User: The target is a bacterial PTS EIIB type-2 domain-containing protein.

Target sequence: MKDKVNILLVCGYGVGSSLLLKMTAEKQMVKYGINAEMKHTSAGEASGFSDWADIIAVNSKLADIVNEREFPGKHIIKIMNIMNGDEVGSAINNVVQEYYKDAIKR

Starting binder: SRGDEREAIALSRRLMRAVDEERPEEITQRKIRRLIPLLKRLATGSRAEYLQAVINDLEMYAREGPITPKILMNGLWVLAEAVISILQQ

Here is the predicted structure of the unmutated complex.
Amino acid sequence: MKDKVNILLVCGYGVGSSLLLKMTAEKQMVKYGINAEMKHTSAGEASGFSDWADIIAVNSKLADIVNEREFPGKHIIKIMNIMNGDEVGSAINNVVQEYYKDAIKR
Amino acid sequence: SRGDEREAIALSRRLMRAVDEERPEEITQRKIRRLIPLLKRLATGSRAEYLQAVINDLEMYAREGPITPKILMNGLWVLAEAVISILQQ
């Protein structure tokens, strides 16, 4: 039913690294034809976005800081290398293909 | 320059190694402050936006005290890996 996914990009204690992850993801959404809205945040502020987010992409070194209980019913993706477009893009696309098919542009 | 790129990568690898080996005493403000101007000189062209995001976070680390909590060390590791990824593309 949703034709747009809300993606939260989480990385690092500051916001610069989460911005890098967001920039990587934005290029990949164009490549996969995914209609997405994206916000980036630090790990410490991520829980404030739990109502808005459908998908949380987080760096795997910081994944333990994202408490899954704060994101009930949300899809959490762990990213090893935030600059790796193939990893980021395929991980998001796998979730969208299974749960958010209406967000894929035709 | 090629020299600036090699030094930035080498510093980044040293920081990552210090984090991996849990040696916070090797993660010094001096190393971070040495890395920042290298990245500022390299932040040109298509790399500028990417390196500036790294620089902004590194400047936060450079202003504060010891980087000993594991969350801060892991955050620094991620930034250092990003430097290498950006410069080796």

Reply: All structures and binding effects here are computed rather than measured, and may be mistaken.

User: The first mutant combines D20E, E49G, D57Y and I86Y. Binder Asp20 grazes target Lys61, Glu49 lies against target Met23, and Ile86 against target Met83. Asp57 hydrogen-bonds to the target backbone at Val15, Gly16 and Ser17. Is the binder improved?

Reply: It appears not; predicted binding worsens greatly. The mutant has no reliable placement, so its contacts cannot be read. Tyrosine may fit poorly where a small carboxylate met the backbone, but any of the substitutions could contribute.

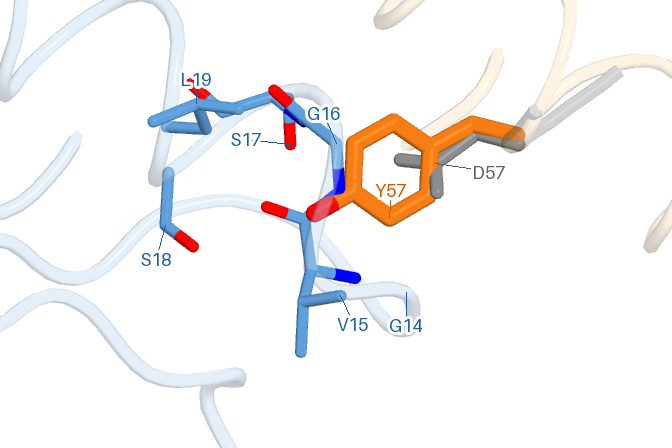
D57Y, with the mutant overlaid on the parent's pose, near target Gly14 to Leu19; the old side chain is gray, the new one orange and the target blue. Only one of the repeated predictions is pictured each time, with dashes for its possible hydrogen bonds; a bond that most other predictions lack is treated as absent in the text.

User: Binder Glu49 touches target Met23, and Ala82 touches target Met83. Is E49D with A82V beneficial, detrimental or neutral?

Reply: Detrimental, by prediction. The shorter Asp49 loses Met23. Val82 adds target Ile82, but binder Val78 loses that residue and binder Leu79 leaves target Ser17. The branched valine may crowd its neighbors on helix 4.

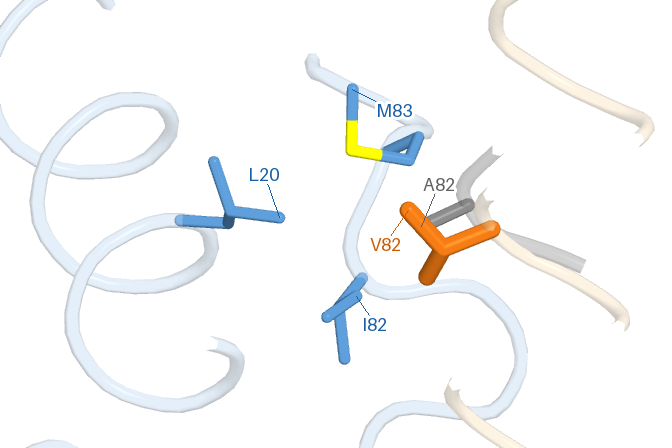
A82V beside target Leu20, Ile82 and Met83.

User: Binder Glu81 rests against target Asn81. Is E81Q an upgrade?

Reply: Yes, it's a predicted upgrade, and becomes the parent. Gln81 keeps that contact and hydrogen-bonds to the backbone of target Met80, probably because an amide can donate to a carbonyl where a carboxylate cannot. Binder Ser85 also bonds to target Asn81, and binder Met60 reaches target Tyr13.

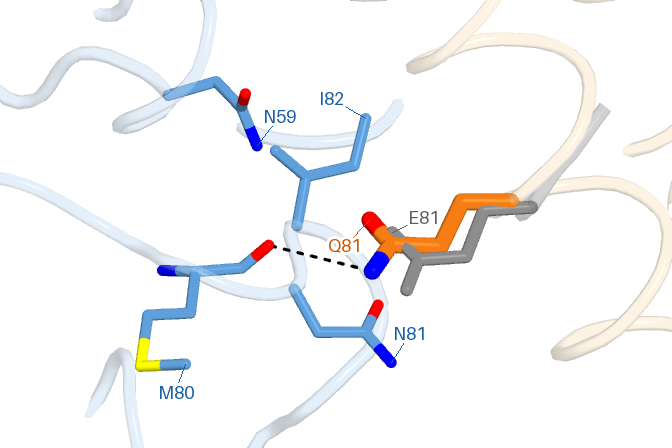
E81Q among target Asn59, Met80, Asn81 and Ile82.

User: Take E49S, E64P, A82V and I86Q. Binder Glu49 meets target Met23, Glu64 brushes target Tyr13, and Ala82 and Ile86 flank target Met83. Is this a poorer binder?

Reply: Yes, a much poorer one in the model. Ser49 and Gln86 only skim their methionines, and Pro64 leaves Tyr13. Val82 adds target Leu20 and Ile82, but binder Leu79 loses target Ser17, Met60 loses target Gly14, and Asp57 drops its bond to target Val15. Thinner nonpolar cover over the methionines may be part of the cost.

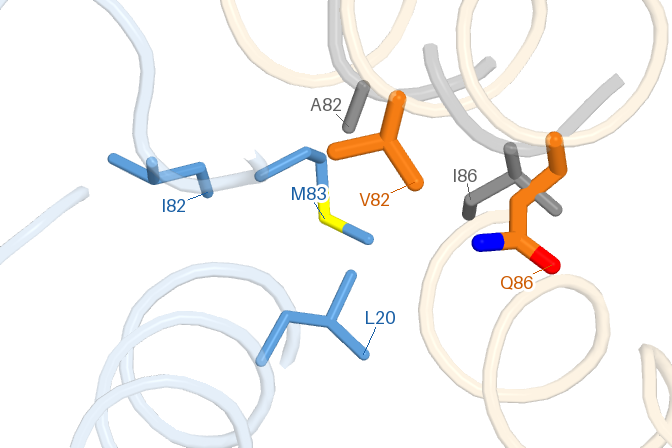
A82V and I86Q near target Leu20, Ile82 and Met83.

User: Do V19F, Y61I, V78M and A82V improve the parent? Binder Val19 is just within reach of target Lys61, Tyr61 touches target Tyr13, Val78 sits among target Asn59, Leu62 and Ile82, and Ala82 meets target Met83.

Reply: It appears not; modelled binding falls sharply. Phe19 gains nothing, Ile61 loses Tyr13, and Met78 trades Leu62 for target Cys11 and Ser17. Binder Gln81 loses its backbone bond, and Asp20 a salt bridge it makes to target Lys61 in the parent. Enlarging both 78 and 82 may shift helix 4.

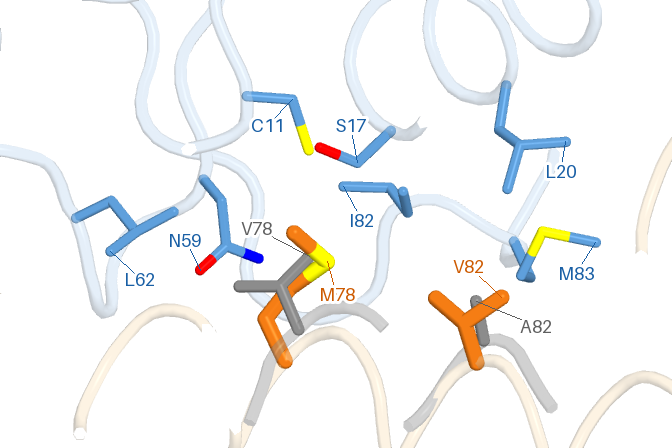
V78M and A82V with target Cys11, Ser17, Asn59, Leu62, Ile82 and Met83.

User: How would you label V78A with A82D? Again, binder Val78 contacts target Asn59, Leu62 and Ile82, and Ala82 contacts target Met83.

Reply: Strongly detrimental, as computed. Ala78 hardly reaches Asn59 and Leu62, while Asp82 exchanges Met83 for target Leu20 and Ile82. This probably leaves a gap and puts a charge among nonpolar groups.

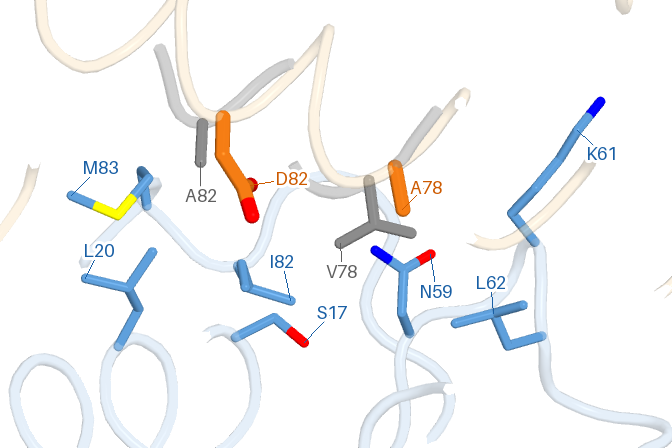
V78A and A82D with target Leu20, Asn59, Leu62, Ile82 and Met83.

User: Binder Asp20 pairs with target Lys61, and Ala82 adjoins target Met83. Is D20N with A82V an upgrade?

Reply: No, it's a large predicted downgrade. Asn20 reduces the salt bridge to a hydrogen bond. Val82 again reaches target Ile82, while binder Val78, Leu79 and Ser85 lose contacts. Both lost charge pairing and crowding could matter.

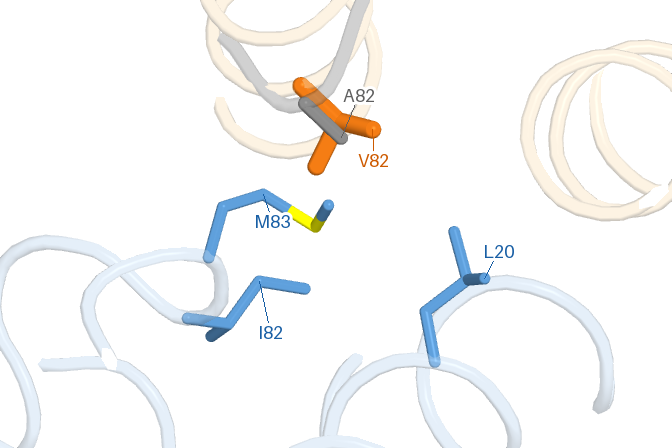
A82V next to target Leu20, Ile82 and Met83.

User: Does the mutant with E49D, E64V, A82V and I86F bind more poorly? Binder Glu49 lies on target Met23, Glu64 skims target Tyr13, and Ala82 and Ile86 touch target Met83.

Reply: Yes, it is expected to bind far more poorly. Val64 settles against Tyr13, but Asp49 loses Met23 and Phe86 scarcely meets Met83. Binder Leu79 leaves target Ser17, as in every mutant so far that enlarges Ala82. That suggests limited room, though Val82 never appears alone.

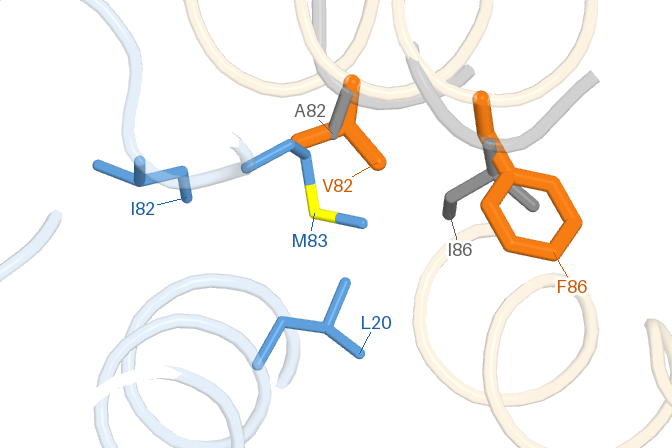
A82V and I86F beside target Leu20, Ile82 and Met83.

User: Binder Met60 and Tyr61 both contact target Tyr13, and Met60 also touches target Gly14. Do M60F and Y61F improve binding?

Reply: It appears not; predicted binding worsens. Phe60 keeps only Tyr13, and Phe61 loses its contact. A rigid ring may follow this loop less well than methionine, and the missing hydroxyl at 61 may also matter.

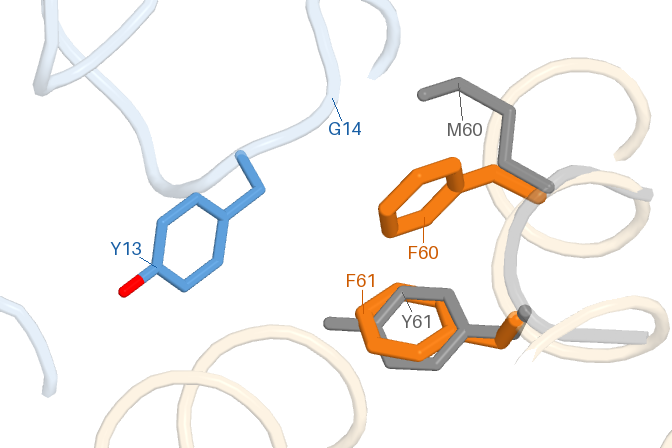
M60F and Y61F near target Tyr13 and Gly14.

User: Binder Glu64, in a loop, only brushes target Tyr13. Which label fits E64V alone?

Reply: Neutral in the predictions, so the parent stays. Val64 makes fuller contact with Tyr13, but this patch may be too peripheral to add much.

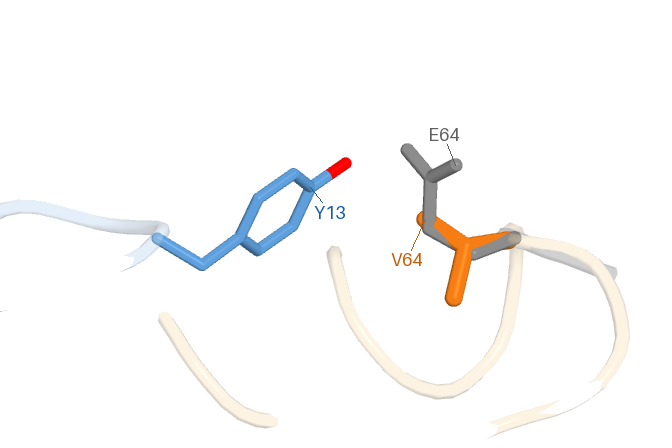
E64V beside target Tyr13.

User: Is D57L with Q81L an upgrade? Binder Asp57 bonds to the backbone of target Val15 to Ser17, and Gln81 to that of target Met80.

Reply: No, the model makes it a steep downgrade. Leu57 touches target Gly16 and Leu81 touches target Asn81, but neither side chain can hydrogen-bond. Binder Tyr50, Ala53 and Met60 also lose contacts. The target's backbone groups are probably left covered without polar partners.

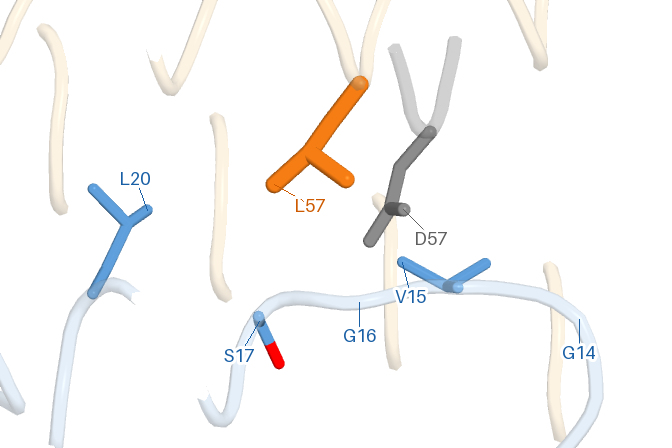
D57L with target Gly14 to Ser17 and Leu20.

User: Binder Ala53 lies against target Gly16 and Leu20, near Asp57 and its backbone bonds. Do A53I and D57E make a poorer binder?

Reply: No, a better one by prediction, and this is the new parent. Ile53 extends to target Leu19 and Met23. Glu57 touches target Gly14 and keeps only the bond to Gly16, while binder Met60 loses Gly14. Added nonpolar packing plausibly outweighs the lost bonds, though the substitutions are not separated.

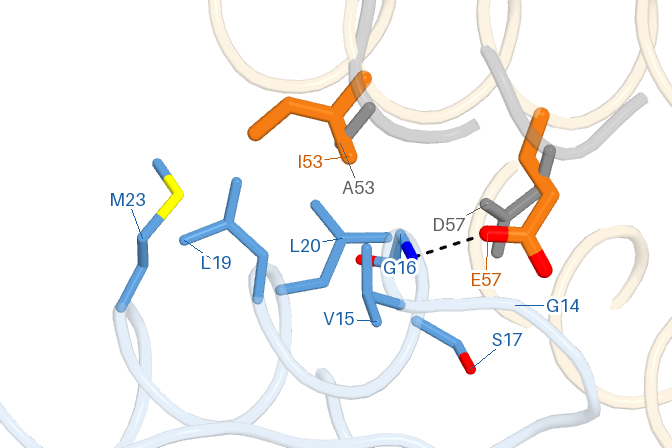
A53I and D57E with target Gly14 to Ser17, Leu19, Leu20 and Met23.

User: Consider E49V, E57H, L72I and W77D. Binder Glu49 touches target Met23, Glu57 bonds to target Gly16, Leu72 meets target Tyr13, and Trp77 lies along target Lys61. Is the binder improved?

Reply: It appears not; computed binding drops steeply. Val49 keeps Met23, His57 keeps the Gly16 bond, and Asp77 forms a salt bridge with Lys61. However, Ile72 loses Tyr13 and binder Asn74 loses Lys61. Position 57 also gives up its negative charge, which may suit this glycine-rich loop.

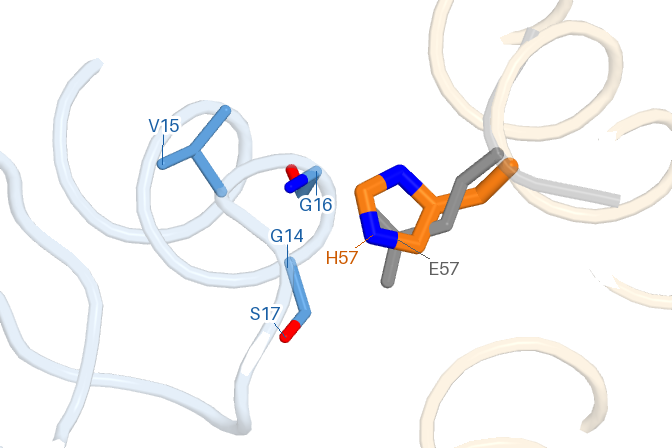
E57H near target Gly14 to Ser17.

User: Binder Leu79 now only grazes target Ser17. Is L79I beneficial, detrimental or neutral?

Reply: Neutral, as modelled, and it is not kept. Ile79 sits more closely against Ser17 and binder Ile71 reaches target Gly12, but these small contacts seem to add little.

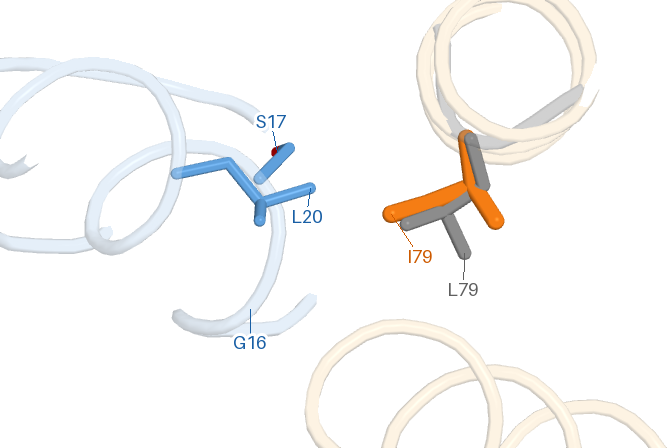
L79I with target Gly16, Ser17 and Leu20.

User: Are E64M, I71F, G75S and L79I together an upgrade? Binder Glu64 now makes no lasting contact, Ile71 touches target Tyr13 and Ile65, Gly75 skims target Leu62, and Leu79 skims target Ser17.

Reply: Yes, a predicted upgrade, and all are carried forward. Phe71 adds target Gly12, Ala43 and Leu62. Ser75 touches Gly12 and bonds to the Tyr13 backbone. Met64 meets Tyr13, Ile79 meets Ser17, and binder Glu57 gains a bond to the Ser17 backbone. Since L79I and E64V were each neutral, the ring and hydroxyl are likelier contributors, but neither is isolated.

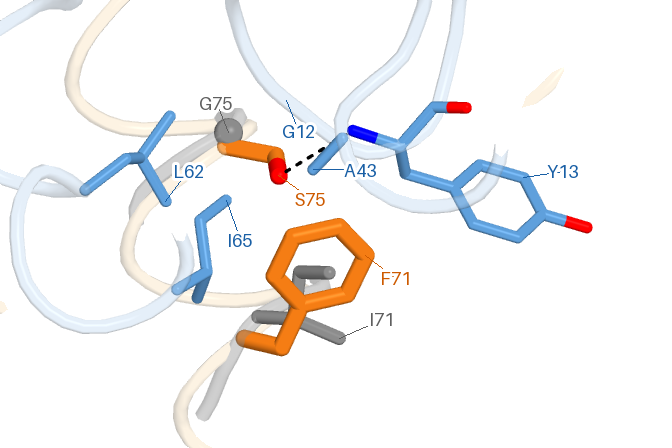
I71F and G75S among target Gly12, Tyr13, Ala43, Leu62 and Ile65.

User: Binder Met60 and Met64 touch target Tyr13, Asn74 touches target Lys61 and Leu62, and Ile79 touches target Ser17. Do M60I, M64L, N74S and I79Y give a poorer binder?

Reply: Yes, poorer according to the model. Ile60 and Leu64 lose Tyr13, and Ser74 loses Lys61. Tyr79 reaches target Gly16 and Leu20 and bonds to the Ser17 backbone, while binder Glu57 loses its backbone bonds. The tyrosine may be displacing the carboxylate.

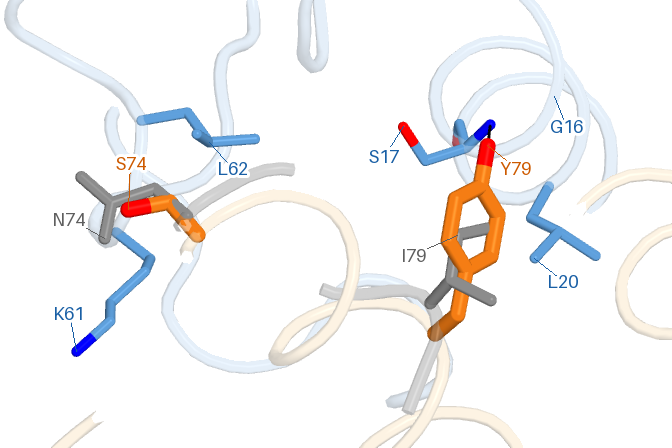
I79Y and N74S with target Gly16, Ser17, Leu20, Lys61 and Leu62.

User: Do F71M and Q81A improve the parent? Binder Phe71 spans target Gly12, Tyr13, Ala43, Leu62 and Ile65, and Gln81 engages target Met80 and Asn81.

Reply: It appears not; expected binding worsens. Met71 retains only Gly12 and Tyr13, Ala81 falls short of the target, and binder Ser75 loses Gly12. Lost packing and the missing backbone bond may both contribute.

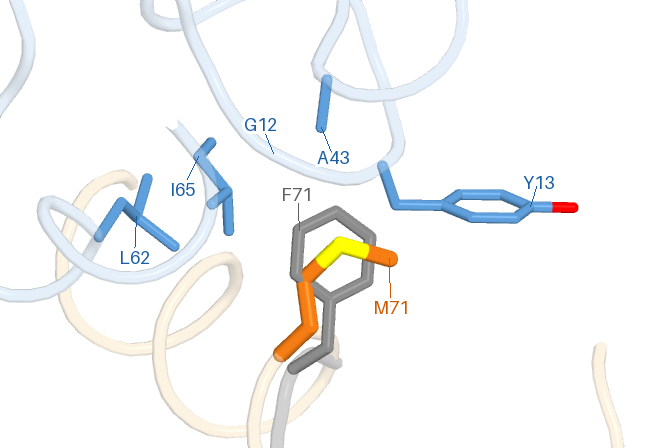
F71M with target Gly12, Tyr13, Ala43, Leu62 and Ile65.

User: Which design is best overall?

Reply: The one carrying A53I, D57E, E64M, I71F, G75S, L79I and E81Q. It is predicted to bind far better than the starting binder, with a confidently modelled interface.

Final binder: SRGDEREAIALSRRLMRAVDEERPEEITQRKIRRLIPLLKRLATGSRAEYLQIVINELEMYARMGPITPKFLMNSLWVIAQAVISILQQ

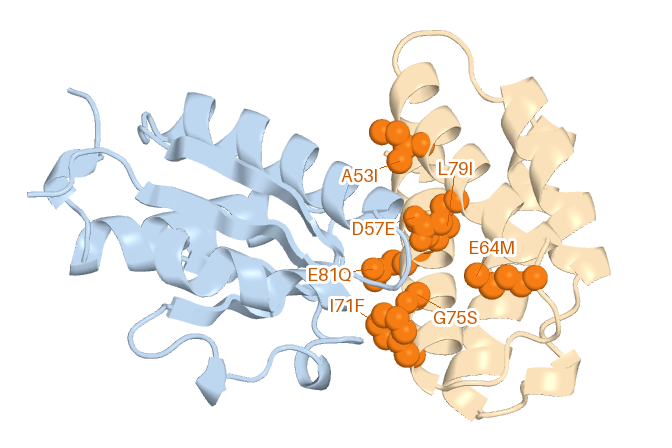
The final complex, with the target pale blue, the binder pale orange and side chains that differ from the start as orange spheres.

User: What does this target want from a binder?

Reply: The predictions favor polar partners for its exposed backbone: a carboxylate at binder position 57 for target Gly16 and Ser17, serine at 75 for target Tyr13, and glutamine at 81 for target Met80. Around these they favor fitted nonpolar packing, with binder Ile53 against target Leu19, Leu20 and Met23, and Phe71 between target Tyr13, Ala43, Leu62 and Ile65.

The best design also keeps binder Met60 and Leu72 on target Tyr13, Val78 by target Leu62, Tyr50, Ala82 and Ile86 around target Met83, and Asp20 and Trp77 at target Lys61.

The predictions disfavor leucine or rings at 57, anything larger than alanine at 82, tyrosine at 79, and shortening 49 or resizing 78. These warnings come from combined substitutions, so each is tentative. Only E81Q shows a predicted gain on its own.